User: How does this minibinder sit on its target, the periplasmic LPS export protein LptC from Chitinophaga?

Target: MKRTLYILLLALVASGCENDIKTIMEMDQKAAGVEKGAGISIIYSQKAKVTAKLTADSMQRHLESPTYLEFTHGLHIDVYDSTGAITSTVDARHGKYFDGSADVNLWDHVVVKNVKEQRLDARTLNWDSKKQVFTTNDSVRIVSSRTDTLWGTGLESNQDFTNYKILHPSGPFTIHDQDSTGVATDSTEAQE

Starting design: QLPIPVPENPTLMDKLDVMNRVLPEAMDRARRLGLDGKRVEVTFRIENGVIVEVRFIYDDLSQ

Folding the sequences together gives this model.
């Protein structure tokens, strides 16, 4: 009876998706309690408009406690506003997404582009869901234009990367009209 | 399906949390239906902070 109910629920979901069904995970377990997908696209819509899209070439589901998703062959996220314009993108070669806590770890060539078209490059970038901030303790580079680049070690940023603090700025001391530099140091920018 | 609490103005991270909580069932269903090796796309529809629809779209990646 319970199994019949689950089959009916799955059938109801399948019948709602009789159109072209696309994407199956790759089953390549490296340890007990691991499930892999071949590729995934996740489209998040609100009011019939796409607001976010995640694409990954390979995803693993680790059935440990806590359960998490791991992306081992690239992760790309597009974020849209209400007009359908992309407001930011996130790229990383590797990532983890933890069930329950909603913490995220990204590493290996992390690239973020925000709504102001600033580009952040880092080796690691972590979402702290309790503090609602992105952080890293690694080297960061923020490119605001072809000629404006900020360097440092450590970063704390809001979720859309429009308000950020570089914890230990690097490079020559320069007084500038940039206000995104950490207040604990007097080294703000190596170039403009 | 059980309601998944979602803030009224979900951030990207809130949306990823919803995706993470729904993906295990999508993957389990794909396996039980023999869709291993096919790509799964999942669409969520959010109304008033409640998921009201989850759709699964599968693609055959075996070419």
């Amino acid at each position: 009876m319970k199994r019949t109910l689950y089959i009916l629920l799955l059938a109801l979901v399948a019948s709602g998706c009789e159109n072209d069904i696309k994407t199956i995970m790759e089953m390549d377990q490296k340890a007990a309690g691991v499930e892999k997908g071949a590729g995934i696209s996740i489209i998040y819509s609100q009011k019939a408009k796409v607001t976010a899209k995640l694409t990954a070439d390979s995803m693993q589901r680790h059935l440990e406690s806590p359960t998490y998703l791991e992306f081992t062959h690239g992760l790309h996220i597009d974020v849209y506003d209400s007009t359908g314009a992309i407001t930011s993108t996130v790229d990383a070669r590797h990532g983890k997404y933890f069930d329950g806590s909603a913490d995220v770890n990204l590493w290996d060539h992390v690239v973020v582009k925000n709504v102001k078209e600033q580009r952040l490059d880092a080796r690691t970038l972590n979402w702290d869901s309790k503090k609602q901030v992105f952080t890293t303790n690694d080297s960061v580079r923020i490119v605001s234009s072809r000629t404006d680049t900020l360097w440092g070690t450590g970063l704390e940023s809001n979720q859309d990367f429009t308000n950020y603090k570089i914890l230990h700025p690097s490079g020559p001391f320069t007084i500038h009209d940039q206000d995104s530099t950490g207040v604990a140091t007097d080294s703000t920018e190596a170039q403009e | 399906q059980l309601p998944i609490p979602v803030p009224e103005n979900p951030t990207l991270m809130d949306k990823l949390d919803v995706m993470n909580r729904v993906l295990p069932e999508a993957m389990d269903r794909a396996r039980r239906l023999g869709l291993d090796g096919k790509r799964v796309e999942v669409t969520f529809r959010i109304e008033n902070g409640v998921i009201v629809e989850v759709r699964f779209i599968y693609d055959d990646l075996s070419q």

Reply: The binder's first helix lays Leu12, Met13, Leu16, Met19 and Leu23 across a hydrophobic face of the target's sheet. Its first strand pairs with the sheet's edge at target Ile43 and Ser45. Every structure and binding outcome here is computed rather than measured. Each round makes replacements in the parent, the best binder so far.

User: Would the Leu16→Pro variant outcompete the parent?

Reply: No, it is predicted to lose. Leu16 rests against target Ile77 and Tyr97, while the variant cannot be placed reliably. Proline probably sacrifices that packing and disrupts the helix.

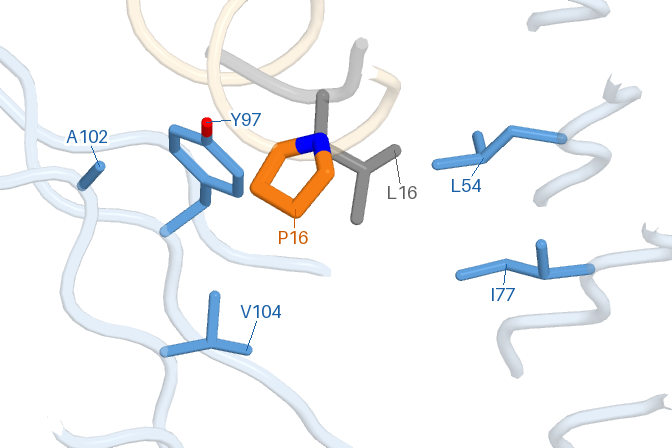
Leu16→Pro overlaid on the parent's pose near target Ile77 and Tyr97, with the old side chain gray, the new orange and target residues blue. Dashes in these pictures mark polar contacts in a single prediction; the discussion ignores those that don't recur across predictions.

User: Is the interaction likely to be reinforced by Leu16→Gly?

Reply: No, it is expected to be undermined, again with no dependable pose. Like proline, glycine removes leucine's bulk and suits helices poorly, so either effect could be responsible.

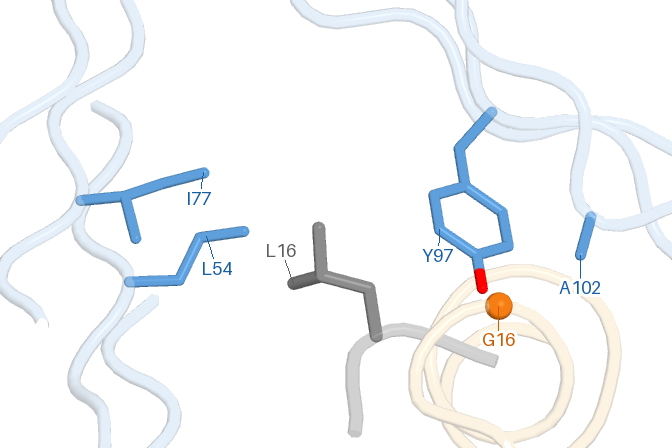
Leu16→Gly overlaid on the parent's pose near target Leu54, Ile77 and Tyr97.

User: Which binds more strongly, Val42→Lys/Asp59→Trp or the parent?

Reply: The parent, in the predictions. Val42 forms a backbone hydrogen bond with target Ile43, while Asp59, on the binder's second strand, has no regular partner. The variant finds no convincing placement. Lysine may disturb the strand pairing, but neither replacement is isolated.

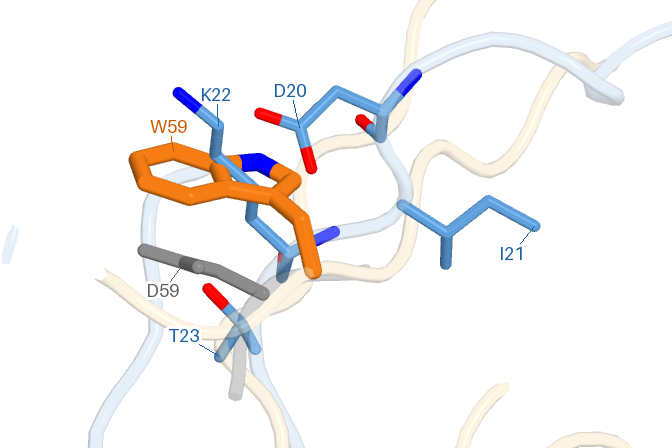
Asp59→Trp overlaid on the parent's pose near target Asp20 through Thr23.

User: Is Leu12→Trp/Leu16→Glu predicted to strengthen or weaken binding?

Reply: Predicted to weaken it. Both helix leucines touch target Ile77, and without them the pose is uncertain. Tryptophan may be too bulky, or glutamate too costly to bury on this oily surface.

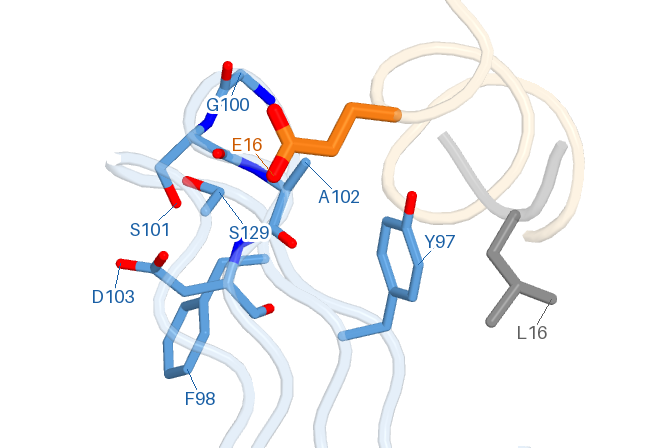
Leu16→Glu overlaid on the parent's pose near target Tyr97 and Ala102.

User: Rate Pro10→Thr/Arg39→Lys as positive, negative or null for affinity.

Reply: Negative, by prediction. The binder's loop residue Pro10 touches target Gln46, and its Arg39 hydrogen-bonds to the backbone of target Ile40. The variant has no reliable pose, perhaps because the loop loosens or lysine cannot reproduce that bond.

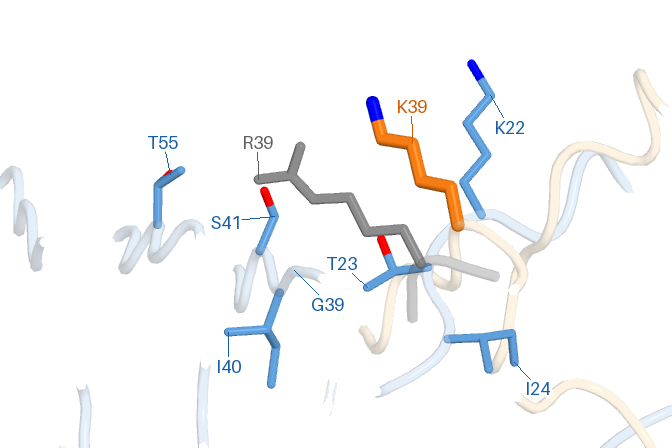
Arg39→Lys overlaid on the parent's pose near target Gly39 and Ile40.

User: Would Glu41→Asp/Asp60→Pro outcompete the parent?

Reply: Plausibly not; they are modelled as evenly matched, so the starting design stays. The shorter aspartate loses touch with target Ser41, and binder loop position 60 remains without a steady partner. The pose shifts and Leu12 leaves target Ile77, apparently at little cost.

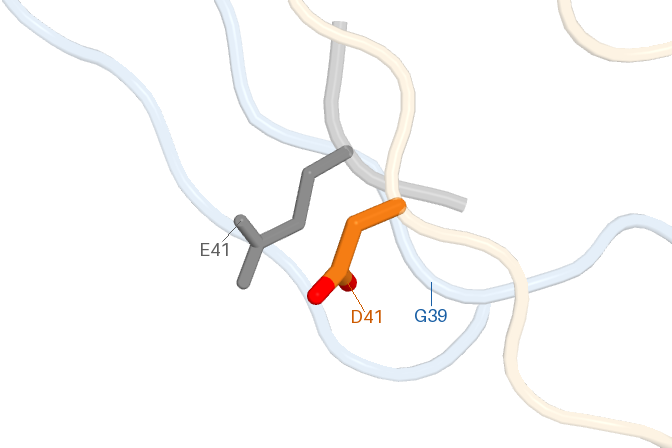
Glu41→Asp near target Gly39, with the parent overlaid on the new pose.

User: Is the interaction likely to be reinforced by Val40→Met/Val42→Ile?

Reply: Yes, reinforcement is predicted, and this becomes the parent. Val40 only grazes the target, whereas Met40 lies against target Ile40 and forms backbone hydrogen bonds with its Gly39 and Ser41. Binder Ile42 keeps the bond to target Ile43 and adds Ser41. The pose shifts, so the larger hydrophobic side chains may seat the strand better, though their contributions cannot be separated.

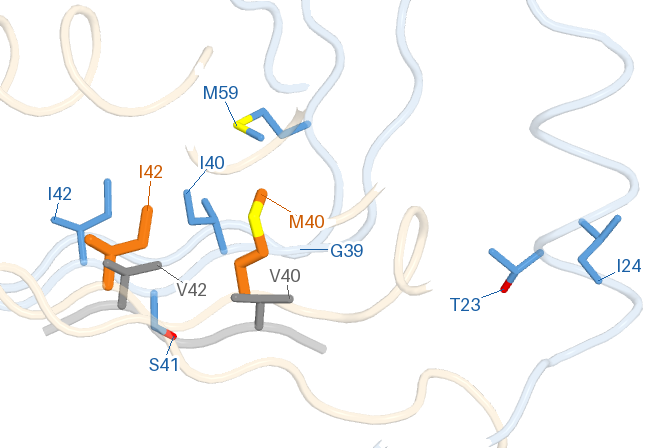
Val40→Met/Val42→Ile beside target Gly39, Ile40, Ser41 and Ile42.

User: Rank Ile46→Val against the parent.

Reply: Their predicted binding is equivalent, so isoleucine stays. Both pair with the backbone of target Ser45, as suits these strand-favoring residues. Valine also touches target Tyr44, without evident benefit.

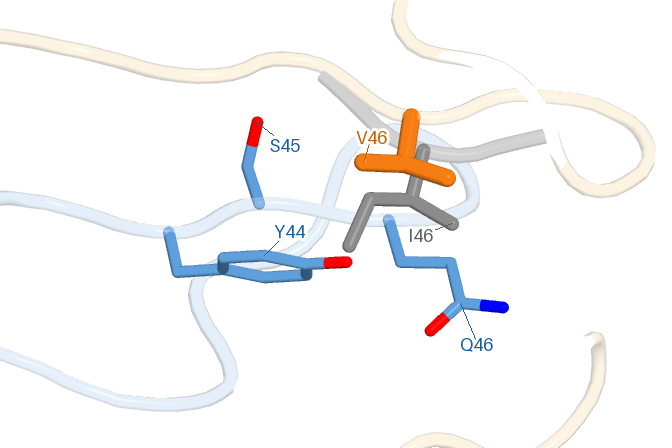
Ile46→Val beside target Tyr44, Ser45 and Gln46.

User: Does Pro24→Ile strengthen or weaken binding?

Reply: It is predicted to strengthen it greatly and is carried forward. Pro24 touches target Arg61, whereas isoleucine reaches target Leu69 and Asp99. Binder Arg21 also gains a hydrogen bond to the backbone of target Asp99, while binder Asn20 loses its bond to that residue. Isoleucine probably adds hydrophobic packing while restoring to the helix the backbone hydrogen-bond donor that proline lacks.

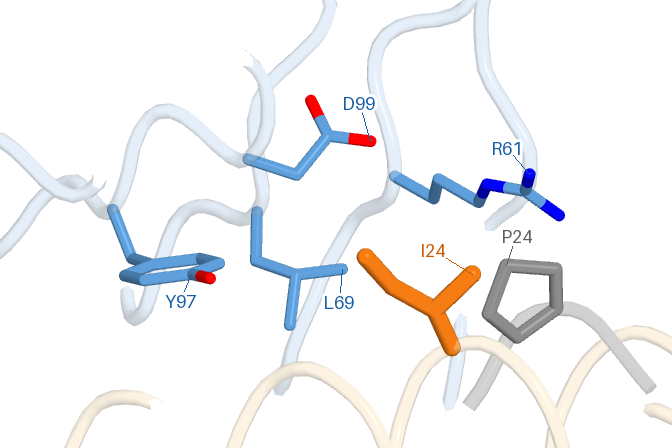
Pro24→Ile among target Arg61, Leu69, Tyr97 and Asp99.

User: Is Leu12→Met positive, negative or null for affinity?

Reply: Null, as computed, so leucine remains. Flexible methionine keeps target Val79 and reaches its Val90 and Phe134, but binder Leu23 loses target Leu69, possibly offsetting the gain.

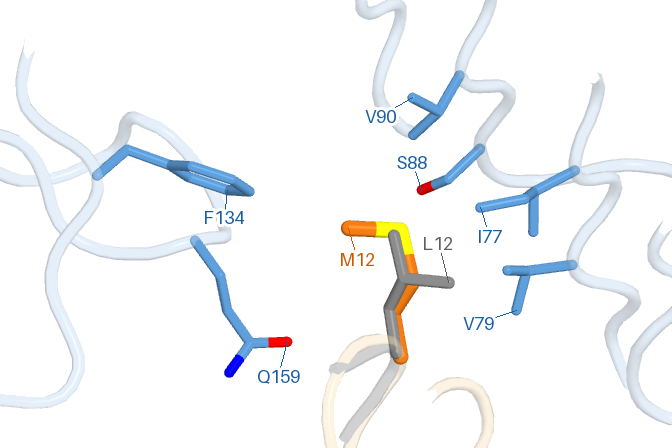
Leu12→Met among target Val79, Val90 and Phe134.

User: Would Ile46→Val outcompete the present parent?

Reply: Yes, it is predicted to, and it is kept. Valine retains the packing against target Tyr44 and the backbone bond to target Ser45, giving up isoleucine's contact with target Gln46. These contacts do not explain the gain. Since the same replacement is neutral before Pro24→Ile, its effect may depend on how the binder sits.

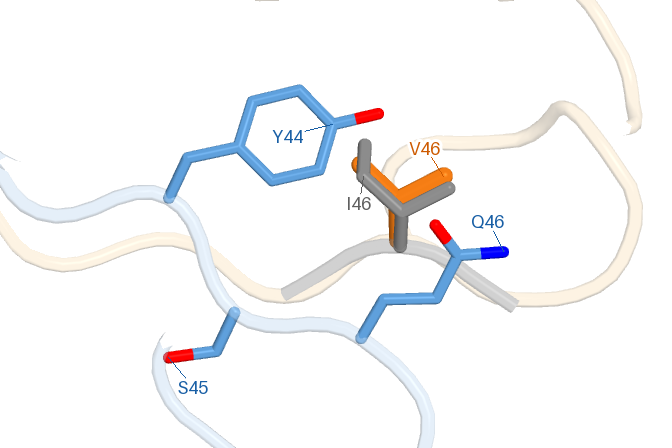
Ile46→Val next to target Tyr44, Ser45 and Gln46.

User: Is Lys15→Phe/Lys38→Pro likely to reinforce the interaction?

Reply: No, it is expected to undermine it severely. Lys15 lies against target Tyr44; phenylalanine also reaches target Ala52, Lys53, Leu54 and Ile77. Binder Pro38 gains a backbone bond with target Ala38. However, binder Leu12 loses target Val79 and Gln159, and binder Met13 loses target Val104. The ring may pry up the start of the helix, though this pair alone cannot establish that.

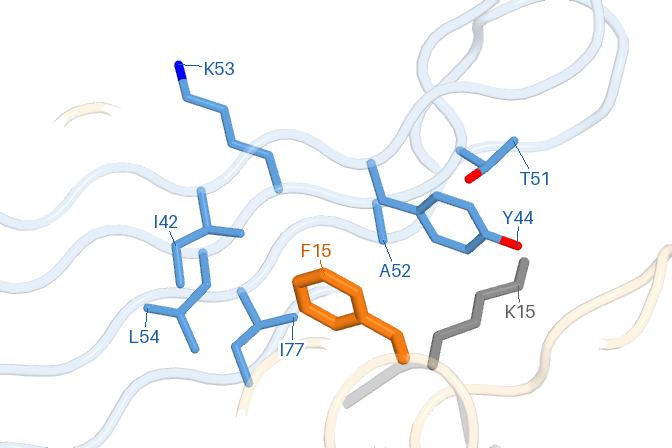
Lys15→Phe among target Tyr44, Ala52, Leu54 and Ile77.

User: How does Arg39→Glu/Phe44→Trp rank against the parent?

Reply: The parent is predicted to bind far more strongly. Its Arg39 touches target Gly39, and its Phe44 pairs with the backbone of target Ile43 and Ser45. In the shifted pose both interactions vanish: glutamate only brushes target Thr23 and Ile24, and Trp44 bonds to target Asn19. Either the charge reversal or the larger ring could unseat the strand.

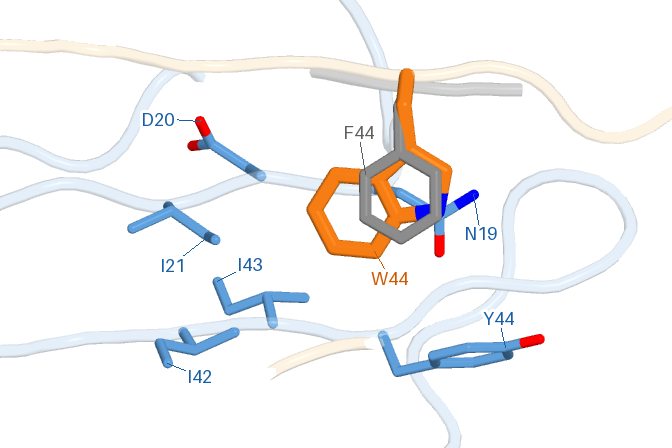
Phe44→Trp near target Asn19, Ile42 and Tyr44, with the parent overlaid on the new pose.

User: Should Glu41→Thr strengthen or weaken binding?

Reply: Neither; predicted binding stays about the same, and the parent stands. Both residues merely skim target Ser41, so this side chain probably contributes little.

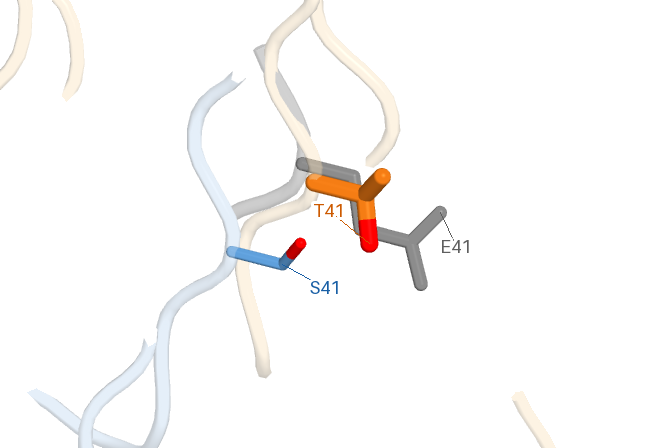
Glu41→Thr beside target Ser41.

User: Rate Lys38→Pro alone for affinity.

Reply: Null is the prediction, so it is not kept. Lysine hardly meets target Ala38; proline makes a backbone bond there, but binder Met40 loses its bond to target Gly39. This neutrality points to Lys15→Phe, alone or in combination, as the cause of the earlier pair's loss.

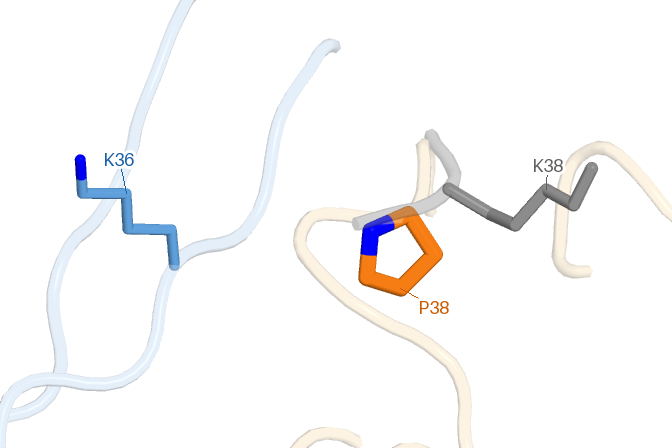
Lys38→Pro near target Lys36.

User: Would Lys38→Pro/Met40→Val outcompete the parent?

Reply: Plausibly not; they are computed to be evenly matched, and the parent stays. Pro38 again bonds to target Ala38. Val40 keeps methionine's contacts with target Ile40 and Ser41, and bonds to target Ala38 in place of Gly39. Methionine seems dispensable in this setting.

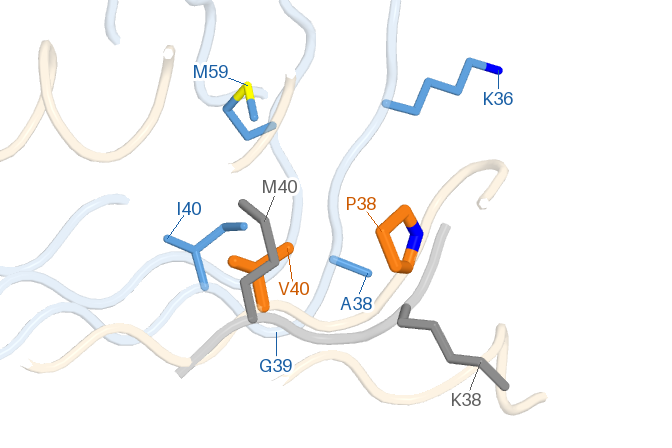
Lys38→Pro/Met40→Val near target Ala38, Gly39 and Ile40.

User: Is the interaction likely to be reinforced by Asn20→Leu?

Reply: No, it is expected to be left as is, so asparagine remains. Both touch target Leu69 and Tyr97. Leucine adds the target's hydrophobic Leu54 and Phe71, but binder Val22 loses target Ile42, perhaps an even trade.

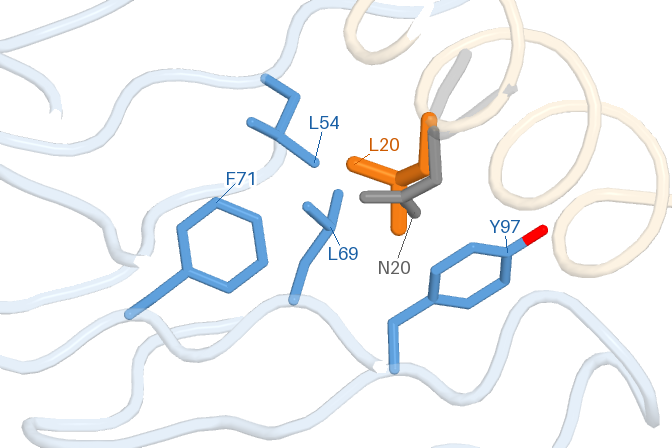
Asn20→Leu among target Leu54, Leu69, Phe71 and Tyr97.

User: Which binds more strongly, Glu25→Ala or the parent?

Reply: Neither; the predictions look equivalent, and the parent is retained. This helix position has no lasting target contact with either residue, which probably explains the indifference.

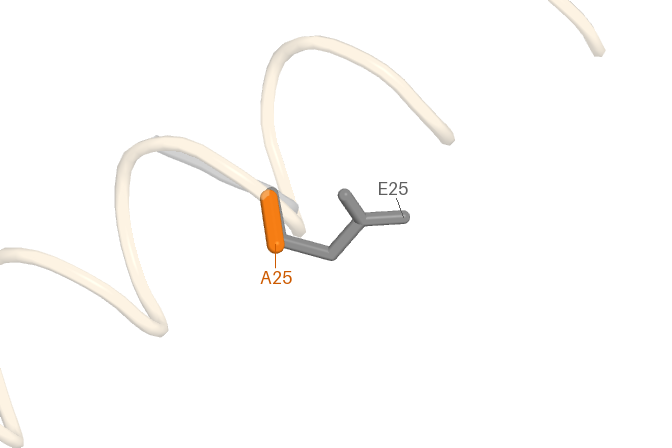
Glu25→Ala, with no target residue near enough to draw.

User: Which design is best overall?

Reply: The one carrying Pro24→Ile/Val40→Met/Val42→Ile/Ile46→Val, predicted to bind far better than the start, with a confidently modelled interface.

Its sequence: QLPIPVPENPTLMDKLDVMNRVLIEAMDRARRLGLDGKRMEITFRVENGVIVEVRFIYDDLSQ

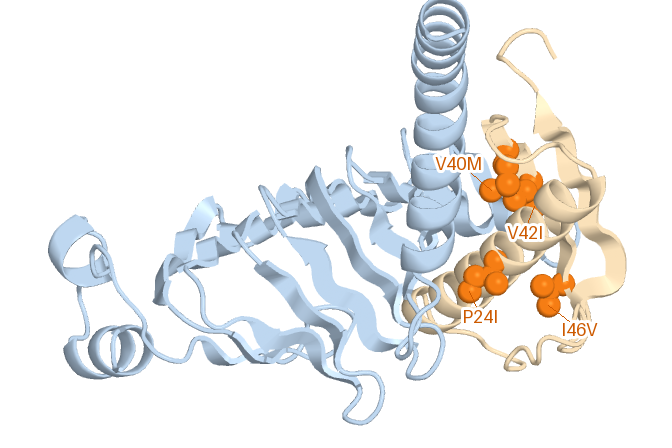
The final complex, with the target pale blue, the binder pale orange and changed side chains as orange spheres.

User: What does this target want from a binder?

Reply: The predictions favor a helix with a hydrophobic face covering the sheet: binder Leu12 on target Val79, Met13 on target Trp127 and Phe134, Leu16 on target Ile77, and Met19 and Leu23 around target Ile42. Isoleucine at binder position 24, reaching target Leu69, gives the clearest gain.

They also favor a strand paired along target Gly39 to Ser45, with methionine or valine at binder position 40, isoleucine at 42, phenylalanine at 44 and valine at 46. Binder positions 20, 25, 38 and 41 tolerate the replacements tried.

They argue against proline or glycine at binder position 16 and probably phenylalanine at 15. Glutamate at 16 or 39, lysine at 42 and tryptophan at 12 or 44 are suspect, though seen only in pairs. Extra contacts alone are no guarantee of better predicted binding, especially when existing ones are displaced.